# Shaping a minibinder for a bacterial DUF2267 protein

The starting design is a 93-residue minibinder that rests mainly on its first two helices against its target, a bacterial DUF2267 domain-containing protein. All structures and outcomes here reflect how a prediction model sees the interface; none comes from an experiment.

Target: MPFPSEYQRATDHFCAFLTEVRDRCGYGSSHQAYTTVQGVFQVFRCRLSLADAIRFAGALPVGMRALFIADWDPDEERLPFIDHAQMNCEVSQLRSEHNFSTRTAIEEVATCLWLHVDREKLEAVLAKLPTAAADFWSPV

Starting design: SKKEKEKLMMDYVFQTLHVLFQYLKSADSEEEEKEVIQLINIVYAGFRNPKLRKEAVKAVNAVLKFKEKEPGYYLDIENGMPVLKYREKGDEQ

Predicted structure:
Amino acid sequence: MPFPSEYQRATDHFCAFLTEVRDRCGYGSSHQAYTTVQGVFQVFRCRLSLADAIRFAGALPVGMRALFIADWDPDEERLPFIDHAQMNCEVSQLRSEHNFSTRTAIEEVATCLWLHVDREKLEAVLAKLPTAAADFWSPV
Amino acid sequence: SKKEKEKLMMDYVFQTLHVLFQYLKSADSEEEEKEVIQLINIVYAGFRNPKLRKEAVKAVNAVLKFKEKEPGYYLDIENGMPVLKYREKGDEQ
């Protein structure tokens, strides 16, 4: 069996998600949204065990999952969860070559993510992760 | 058109990463998990740089052939694009 139906239209769904992030954050392009989402995923991912990160990725739609698992150094230093303002600073620093000043990137991406995922699936996975991981994605 | 080719390329990458993600989920050890993650990085390198694409396809297929003895997925290159294909046991041996 070549491919499950869930991967049909994955590109259209991913592009729709990026468009919403772009519009919500006031970015000029979907590329800015892409790099912002990637930064948020990287900041989150480095705070999880490898097993927990794989579990979280499994709850994402295919396109978002592909981005979540991209450019992954599995030996990277694991960092503790800290307050959102400090983690948003880290997202901004990952995009240092791109001149934008979004201080609420985590919150904005989280709002968009919950609109585009299987809510029950994501809730079930977050319930099995550390409380701080669930708090990271809390809608505002 | 260019937009259709880019969309098709993204579809192929997502399909390939889906297969590799199944191996990541089914890994029996942290060592195997890291190995698959490195392979996923190679897929992205081949997607992002046409000059690396043949080497990336070769590396991915070496692992897919080892893990997917029969039947299984493999990558090919058609018109400069990576294409995920499926073969039955014995069809290509």
């Amino acid at each position: 069996m070549p491919f499950p139906s869930e991967y049909q239209r994955a590109t259209d769904h991913f592009c729709a998600f990026l468009t919403e992030v772009r519009d919500r954050c006031g970015y000029g392009s979907s590329h800015q949204a892409y790099t912002t989402v990637q930064g948020v995923f990287q900041v989150f991912r480095c705070r999880l065990s490898l097993a927990d990160a794989i579990r979280f990725a499994g709850a994402l739609p295919v396109g978002m999952r592909a981005l979540f698992i991209a450019d992954w150094d599995p030996d990277e230093e694991r960092l503790p969860f800290i307050d959102h303002a400090q983690m948003n600073c880290e997202v901004s620093q990952l995009r240092s070559e791109h001149n934008f000043s979004t201080r609420t990137a985590i919150e904005e991406v989280a709002t968009c993510l919950w609109l585009h995922v299987d809510r029950e699936k994501l809730e079930a996975v977050l319930a099995k992760l550390p409380t701080a991981a669930a708090d990271f994605w809390s809608p505002v | 058109s260019k937009k259709e080719k880019e969309k098709l390329m993204m579809d192929y990458v997502f399909q390939t990463l889906h297969v590799l993600f199944q191996y990541l989920k089914s890994a029996d050890s942290e060592e195997e998990e890291k190995e698959v993650i490195q392979l996923i990085n190679i897929v992205y390198a081949g997607f992002r740089n046409p000059k690396l694409r043949k080497e990336a396809v070769k590396a991915v297929n070496a692992v897919l052939k080892f893990k997917e003895k029969e039947p299984g997925y493999y990558l090919d290159i058609e018109n400069g694009m990576p294409v995920l294909k499926y073969r039955e046991k014995g069809d290509e041996q």

Binder helix 1 runs from target Thr11 past Ala66 to Ile54, while helix 2 meets the target loop around Asp71 and Asp75. Each round alters the best design so far, called the reference. Residues belong to the binder unless marked as the target's.

## Round 1

Lys7 pairs with target Asp12 and, like Met10, touches target Thr11; Asn41 hydrogen-bonds to the backbone of target Asp71 and Trp72. What follows from histidine in place of Lys7, glutamine in place of Met10 and tyrosine in place of Asn41?

The set is expected to reduce affinity sharply, and no reliable binding arrangement emerges. Tyrosine may be too bulky beside the loop, though any of the changes could be responsible.

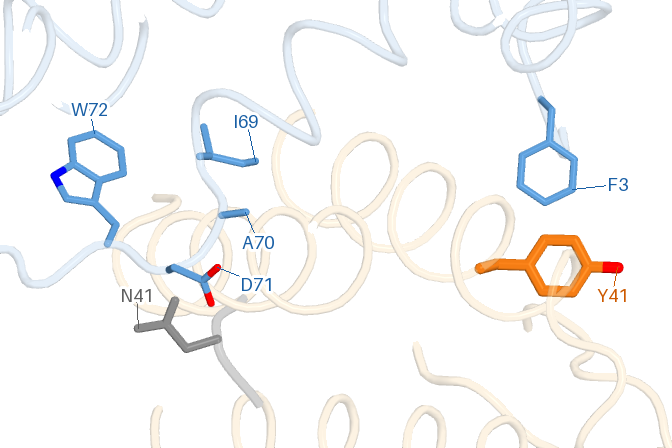
Tyrosine in place of Asn41, overlaid on the reference pose near target Asp71 and Trp72, with the old side chain gray, the new one orange and target residues blue. Each close-up shows one of several predicted models, with close polar atoms joined by dashes; a bond that most other predictions lack is treated as absent in the text.

## Round 2

Lys34 lies against target Pro74 and forms a salt bridge with target Asp75. How does asparagine in place of Lys34 fare?

This change alone is expected to reduce affinity greatly, leaving the binder's position uncertain. Short, neutral asparagine presumably lacks the reach and charge to hold that acidic loop.

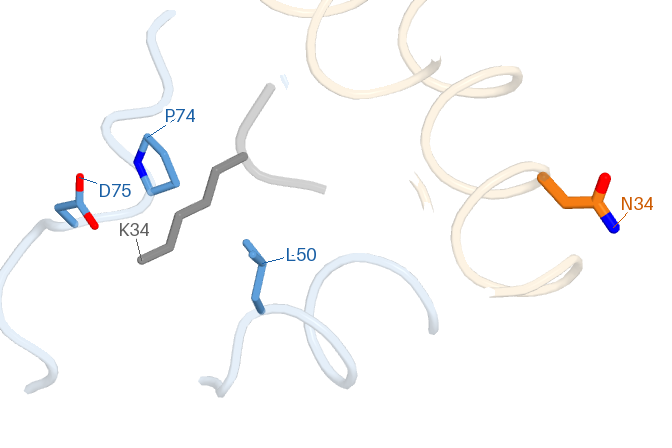
Asparagine in place of Lys34, overlaid on the reference pose near target Pro74 and Asp75.

## Round 3

Lys7 pairs with target Asp12, Asp11 hydrogen-bonds to target Thr11, and Phe21 sits among target Ile54, Ala57, Gly58, Arg65 and Ile69. What about arginine in place of Lys7, glutamate in place of Asp11 and tyrosine in place of Phe21?

These are expected to enhance affinity, and the variant becomes the reference. Arg7 keeps the salt bridge, while Glu11 only grazes target Thr11. Tyr21 retains most of the ring's packing and adds hydrogen bonds to the backbone of target Ile54 and Gly58. Its hydroxyl is a plausible source of the gain, but is not tested alone.

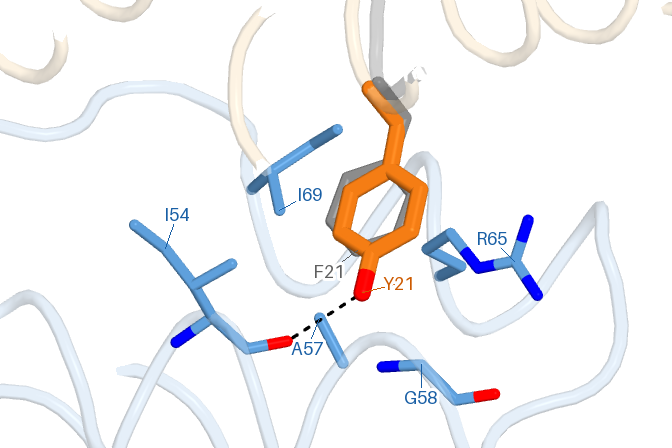
Tyrosine in place of Phe21, with target Ile54, Gly58 and Arg65.

## Round 4

Leu24 touches target Ile54, Asn41 bonds to the target loop's backbone, and Tyr44 contacts target Ala70 and the backbone of target Ala66. What happens with alanine in place of Leu24, arginine in place of Asn41 and leucine in place of Tyr44?

Affinity is expected to fall steeply, and the model cannot place the binder with confidence. As in round 1, a larger residue replaces Asn41, which casts suspicion on that change without isolating it.

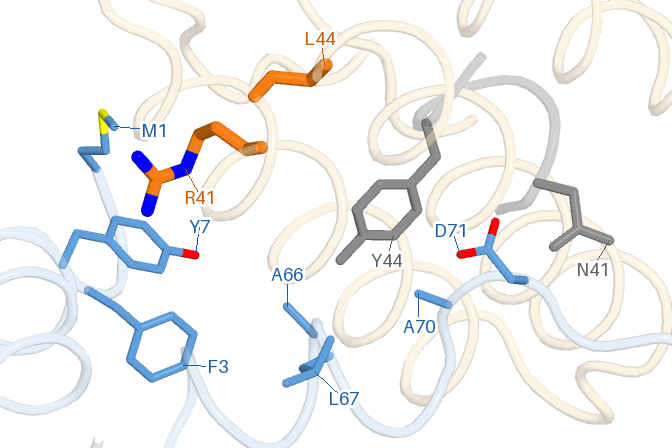
Arginine in place of Asn41 and leucine in place of Tyr44, overlaid on the reference pose near target Ala66, Ala70 and Asp71.

## Round 5

Gln15 and His18 touch target Tyr7, and Ile37 lies on target Trp72 and Pro74. What is the effect of alanine in place of Gln15, phenylalanine in place of His18 and valine in place of Ile37?

The combination is expected to reduce affinity. Ala15 and Val37 keep their partners, but Phe18 shifts to target Pro4 and Val62, a contact with Val62 being lost by binder Phe14. The new ring may disturb neighboring packing.

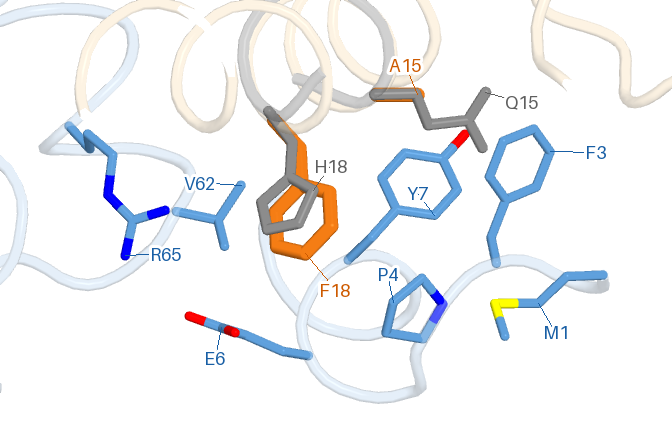
Phenylalanine in place of His18 and alanine in place of Gln15, with target Pro4, Tyr7 and Val62.

## Round 6

Tyr21 is anchored around target Ile54 and Gly58; Glu33 rests on that Ile54, and Lys25 just brushes it. How do leucine in place of Tyr21, arginine in place of Lys25 and lysine in place of Glu33 fare?

A large reduction in affinity is expected. Arg25 bonds to the backbone of target Gly58, and Lys33 touches target Leu50, Ala51 and Ile54, but Leu21 retains only target Arg65. The additions probably cannot make up for the missing ring and hydroxyl.

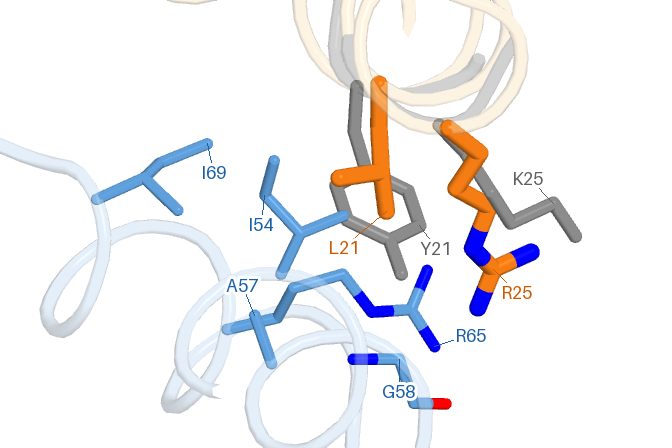
Leucine in place of Tyr21 and arginine in place of Lys25, with target Ile54, Gly58 and Arg65.

## Round 7

His18 leans on target Tyr7. What does leucine in place of His18 do?

It is expected to reduce affinity severely. Leu18 still touches target Tyr7, and although Leu17 loses target Ile69, the contacts hardly explain so large a drop. Given round 5, histidine's polarity may matter.

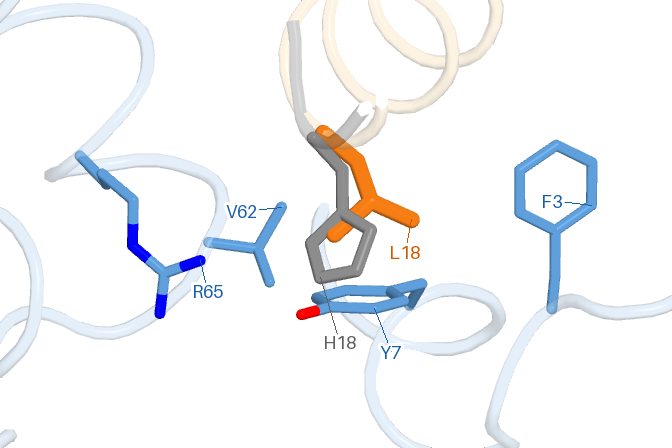
Leucine in place of His18, with target Tyr7, Val62 and Arg65.

## Round 8

Leu17 covers target Ala66 and Ile69. What comes of aspartate in place of Leu17?

Here the change is expected to reduce affinity. Asp17 touches target Val62 and forms a salt bridge with target Arg65, but leaves the original patch, and Tyr44 loses its backbone bond. Nonpolar coverage seems worth more here than an ion pair.

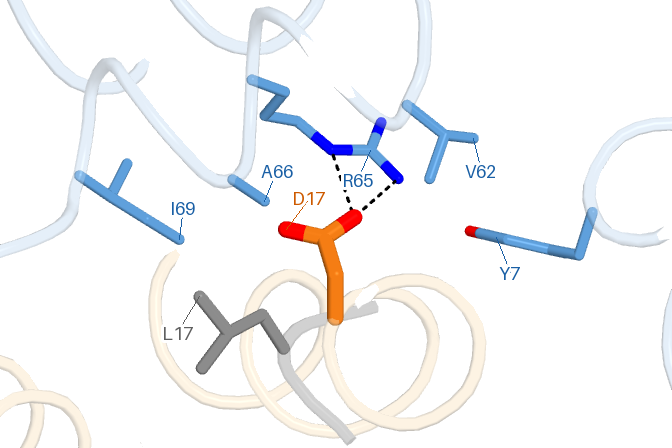
Aspartate in place of Leu17, with target Arg65, Ala66 and Ile69.

## Round 9

Arg7 pairs with target Asp12, Glu11 skims target Thr11, and Tyr21 bonds to the backbone of target Ile54 and Gly58. What about leucine in place of both Arg7 and Glu11, with glutamate in place of Tyr21?

Expected affinity drops greatly, and no dependable complex is predicted. Removing both a salt bridge and an aromatic anchor probably loosens helix 1, though their shares are unknown.

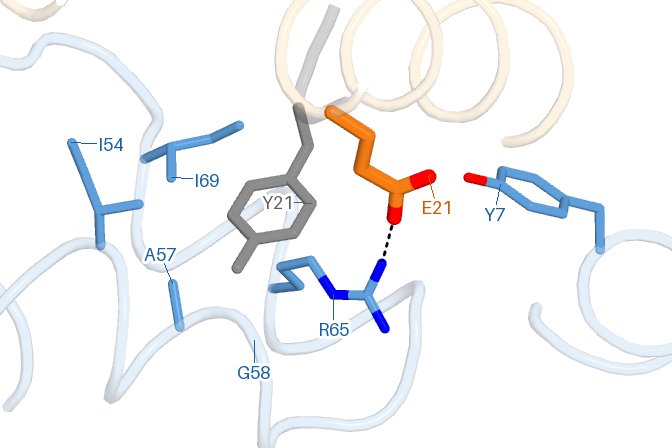
Glutamate in place of Tyr21, with target Ile54, Gly58 and Arg65.

## Round 10

Glu30 touches target Leu50, Glu33 target Ile54, and Ile37 target Trp72 and Pro74. What follows from isoleucine in place of Glu30 and leucine in place of both Glu33 and Ile37?

Together they are expected to reduce affinity drastically, with the docking left unresolved. Nonpolar partners evidently do not guarantee a fit; the new shapes or the lost charges may be the cause.

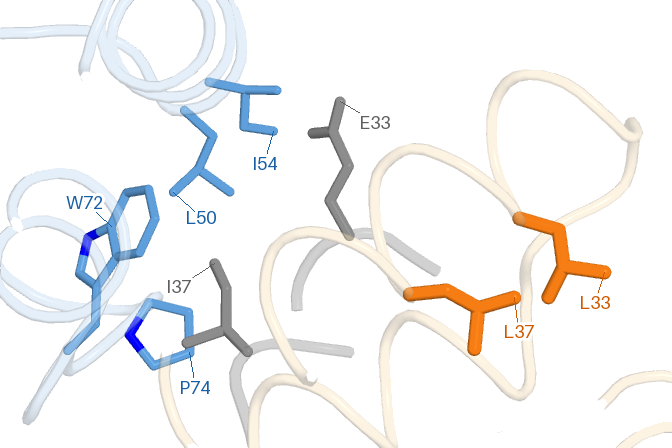
Leucine in place of Ile37 and Glu33, overlaid on the reference pose near target Leu50, Ile54, Trp72 and Pro74.

## Round 11

Gln15 touches target Tyr7, whereas Phe66 and Asp91 have no lasting target contact. How do alanine in place of Gln15, lysine in place of Phe66 and glutamate in place of Asp91 fare?

They are expected to leave affinity about the same, so the reference stands. Ala15 touches target Phe3 and Tyr7, and the others remain off the interface. This suggests alanine was not the main problem in round 5.

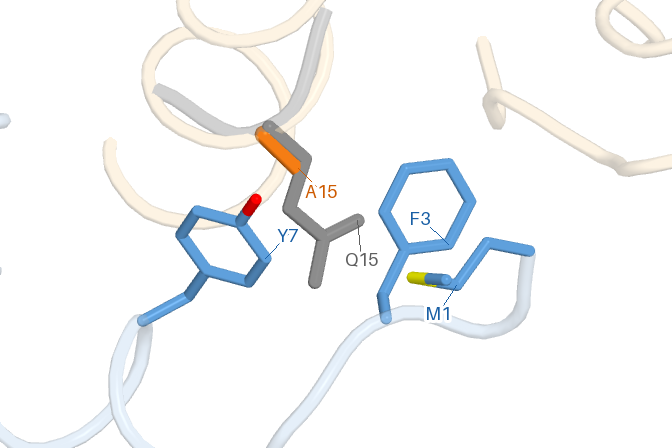
Alanine in place of Gln15, with target Phe3 and Tyr7.

## Round 12

Leu17 rests on target Ala66 and Ile69. What does methionine in place of Leu17 do?

This is expected to enhance affinity, and it is carried forward. Met17 keeps the same partners, while Glu11 gains target Gln8 and Glu33 gains target Leu50. Flexible methionine may let the helices settle better while preserving the nonpolar cover that aspartate gave up.

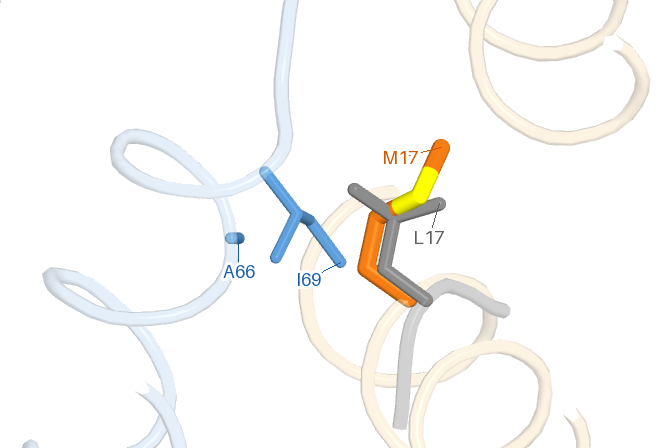
Methionine in place of Leu17, with target Ala66 and Ile69.

## Round 13

Glu33 touches target Leu50 and Ile54, Tyr44 contacts target Ala66 and Ala70, and Lys54 has no regular partner. What happens with alanine in place of Glu33, arginine in place of Tyr44 and glutamate in place of Lys54?

Little change in affinity is expected, and the reference is kept. Ala33 loses target Ile54, while Arg44 trades the backbone bond to target Ala66 for a hydrogen bond with target Tyr34. Gains and losses may cancel.

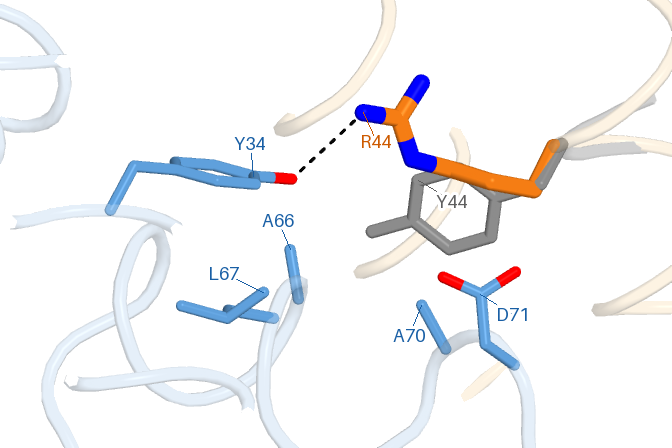
Arginine in place of Tyr44, with target Tyr34, Ala66 and Ala70.

## Round 14

Binder Phe14 spreads over target Ala10, Thr11, Phe14, Val62, Gly63 and Ala66; Arg48 pairs with target Asp71; Pro82 makes no steady contact. What about leucine in place of both Phe14 and Pro82, with lysine in place of Arg48?

Affinity is expected to hold roughly level, and none is adopted. Lys48 preserves the salt bridge, and Leu14 keeps target Ala10, Thr11 and Gly63. New contacts nearby, including Met17 with target Ala70, may offset the smaller footprint.

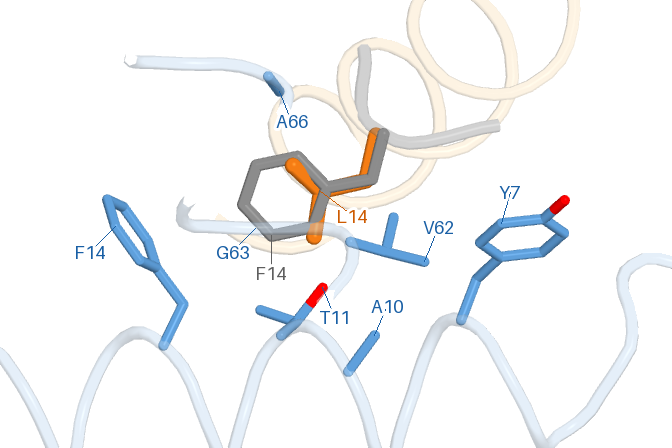
Leucine in place of binder Phe14, with target Ala10, Thr11, Phe14 and Gly63.

## Round 15

Val13 and Tyr23 lack steady target contacts, while Tyr44 meets target Ala66 and Ala70. What comes of methionine in place of Val13, tryptophan in place of Tyr23 and arginine in place of Tyr44?

The trio is expected to enhance affinity and becomes the reference. Arg44 bonds to target Tyr34, touches target Ala70 and, unlike in round 13, forms a salt bridge with target Asp71. That pairing may help, but Met13 and Trp23, still off the interface, could contribute indirectly.

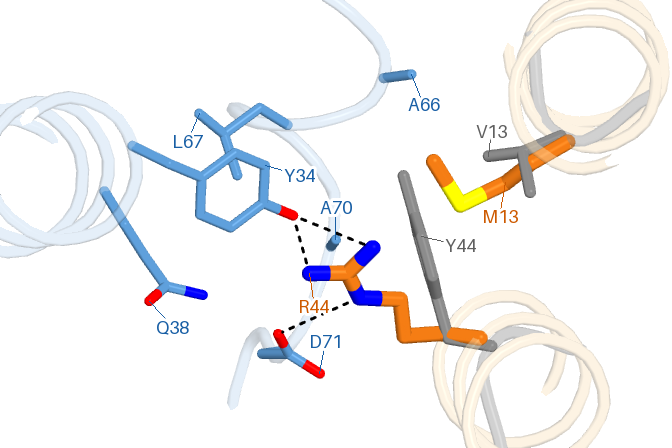
Arginine in place of Tyr44 and methionine in place of Val13, with target Tyr34, Ala70 and Asp71.

## Round 16

Met10 and binder Phe14 both touch target Thr11 and Phe14, and Lys34 contacts target Leu50, Pro74 and Asp75. How do glutamate in place of Met10, leucine in place of Phe14 and arginine in place of Lys34 fare?

They are expected to reduce affinity substantially. Arg34 keeps the salt bridge, but Glu10 scarcely reaches target Thr11, Leu14 retains only target Ala10, and Arg7 and Glu11 lose target Thr11. Since Leu14 was tolerated in round 14, the charge at position 10, alone or combined with it, is a likely cause.

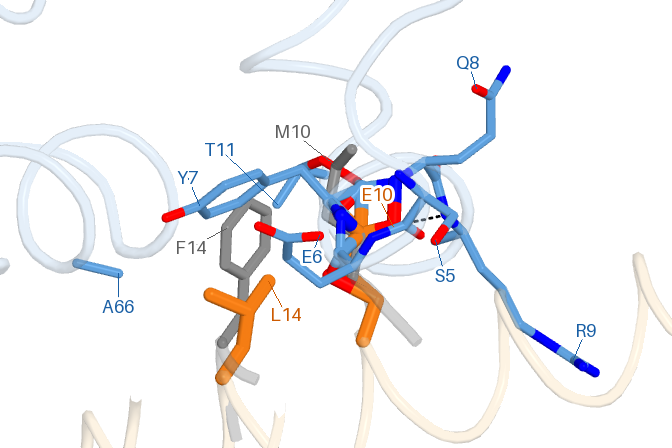
Leucine in place of binder Phe14 and glutamate in place of Met10, with target Tyr7, Gln8 and Thr11.

## What the target wants

The best design comes from round 15 and carries the changes of rounds 3, 12 and 15. Its interface is confidently modelled, and its predicted affinity is far above the start's.

Final design: SKKEKERLMMEYMFQTMHVLYQWLKSADSEEEEKEVIQLINIVRAGFRNPKLRKEAVKAVNAVLKFKEKEPGYYLDIENGMPVLKYREKGDEQ

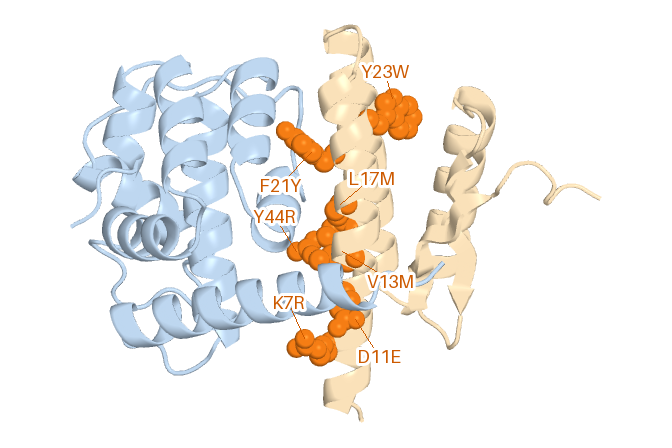
The final complex, with the target pale blue, the binder pale orange and side chains that differ from the start as orange spheres.

On binder helix 1, the predictions favor nonpolar residues at 10, 14 and 17, especially methionine at 17 over target Ala66 and Ile69. They also favor tyrosine at 21 against the backbone of target Ile54 and Gly58, a positive residue at 7 facing target Asp12, and histidine at 18, which in the final model hydrogen-bonds to target Arg65.

On helix 2, they favor positive side chains facing the target's acidic loop: Lys34 for target Asp75, and Arg44 and Arg48 for target Asp71. Between them, Ile37 supplies packing and Asn41 bonds to the loop's backbone.

The clearest things to avoid are asparagine at 34, leucine at 18 and aspartate at 17, each predicted to weaken binding on its own. Larger residues at 41, loss of the ring at 21 and a negative charge at 10 also look unfavorable, though each is seen only alongside other changes.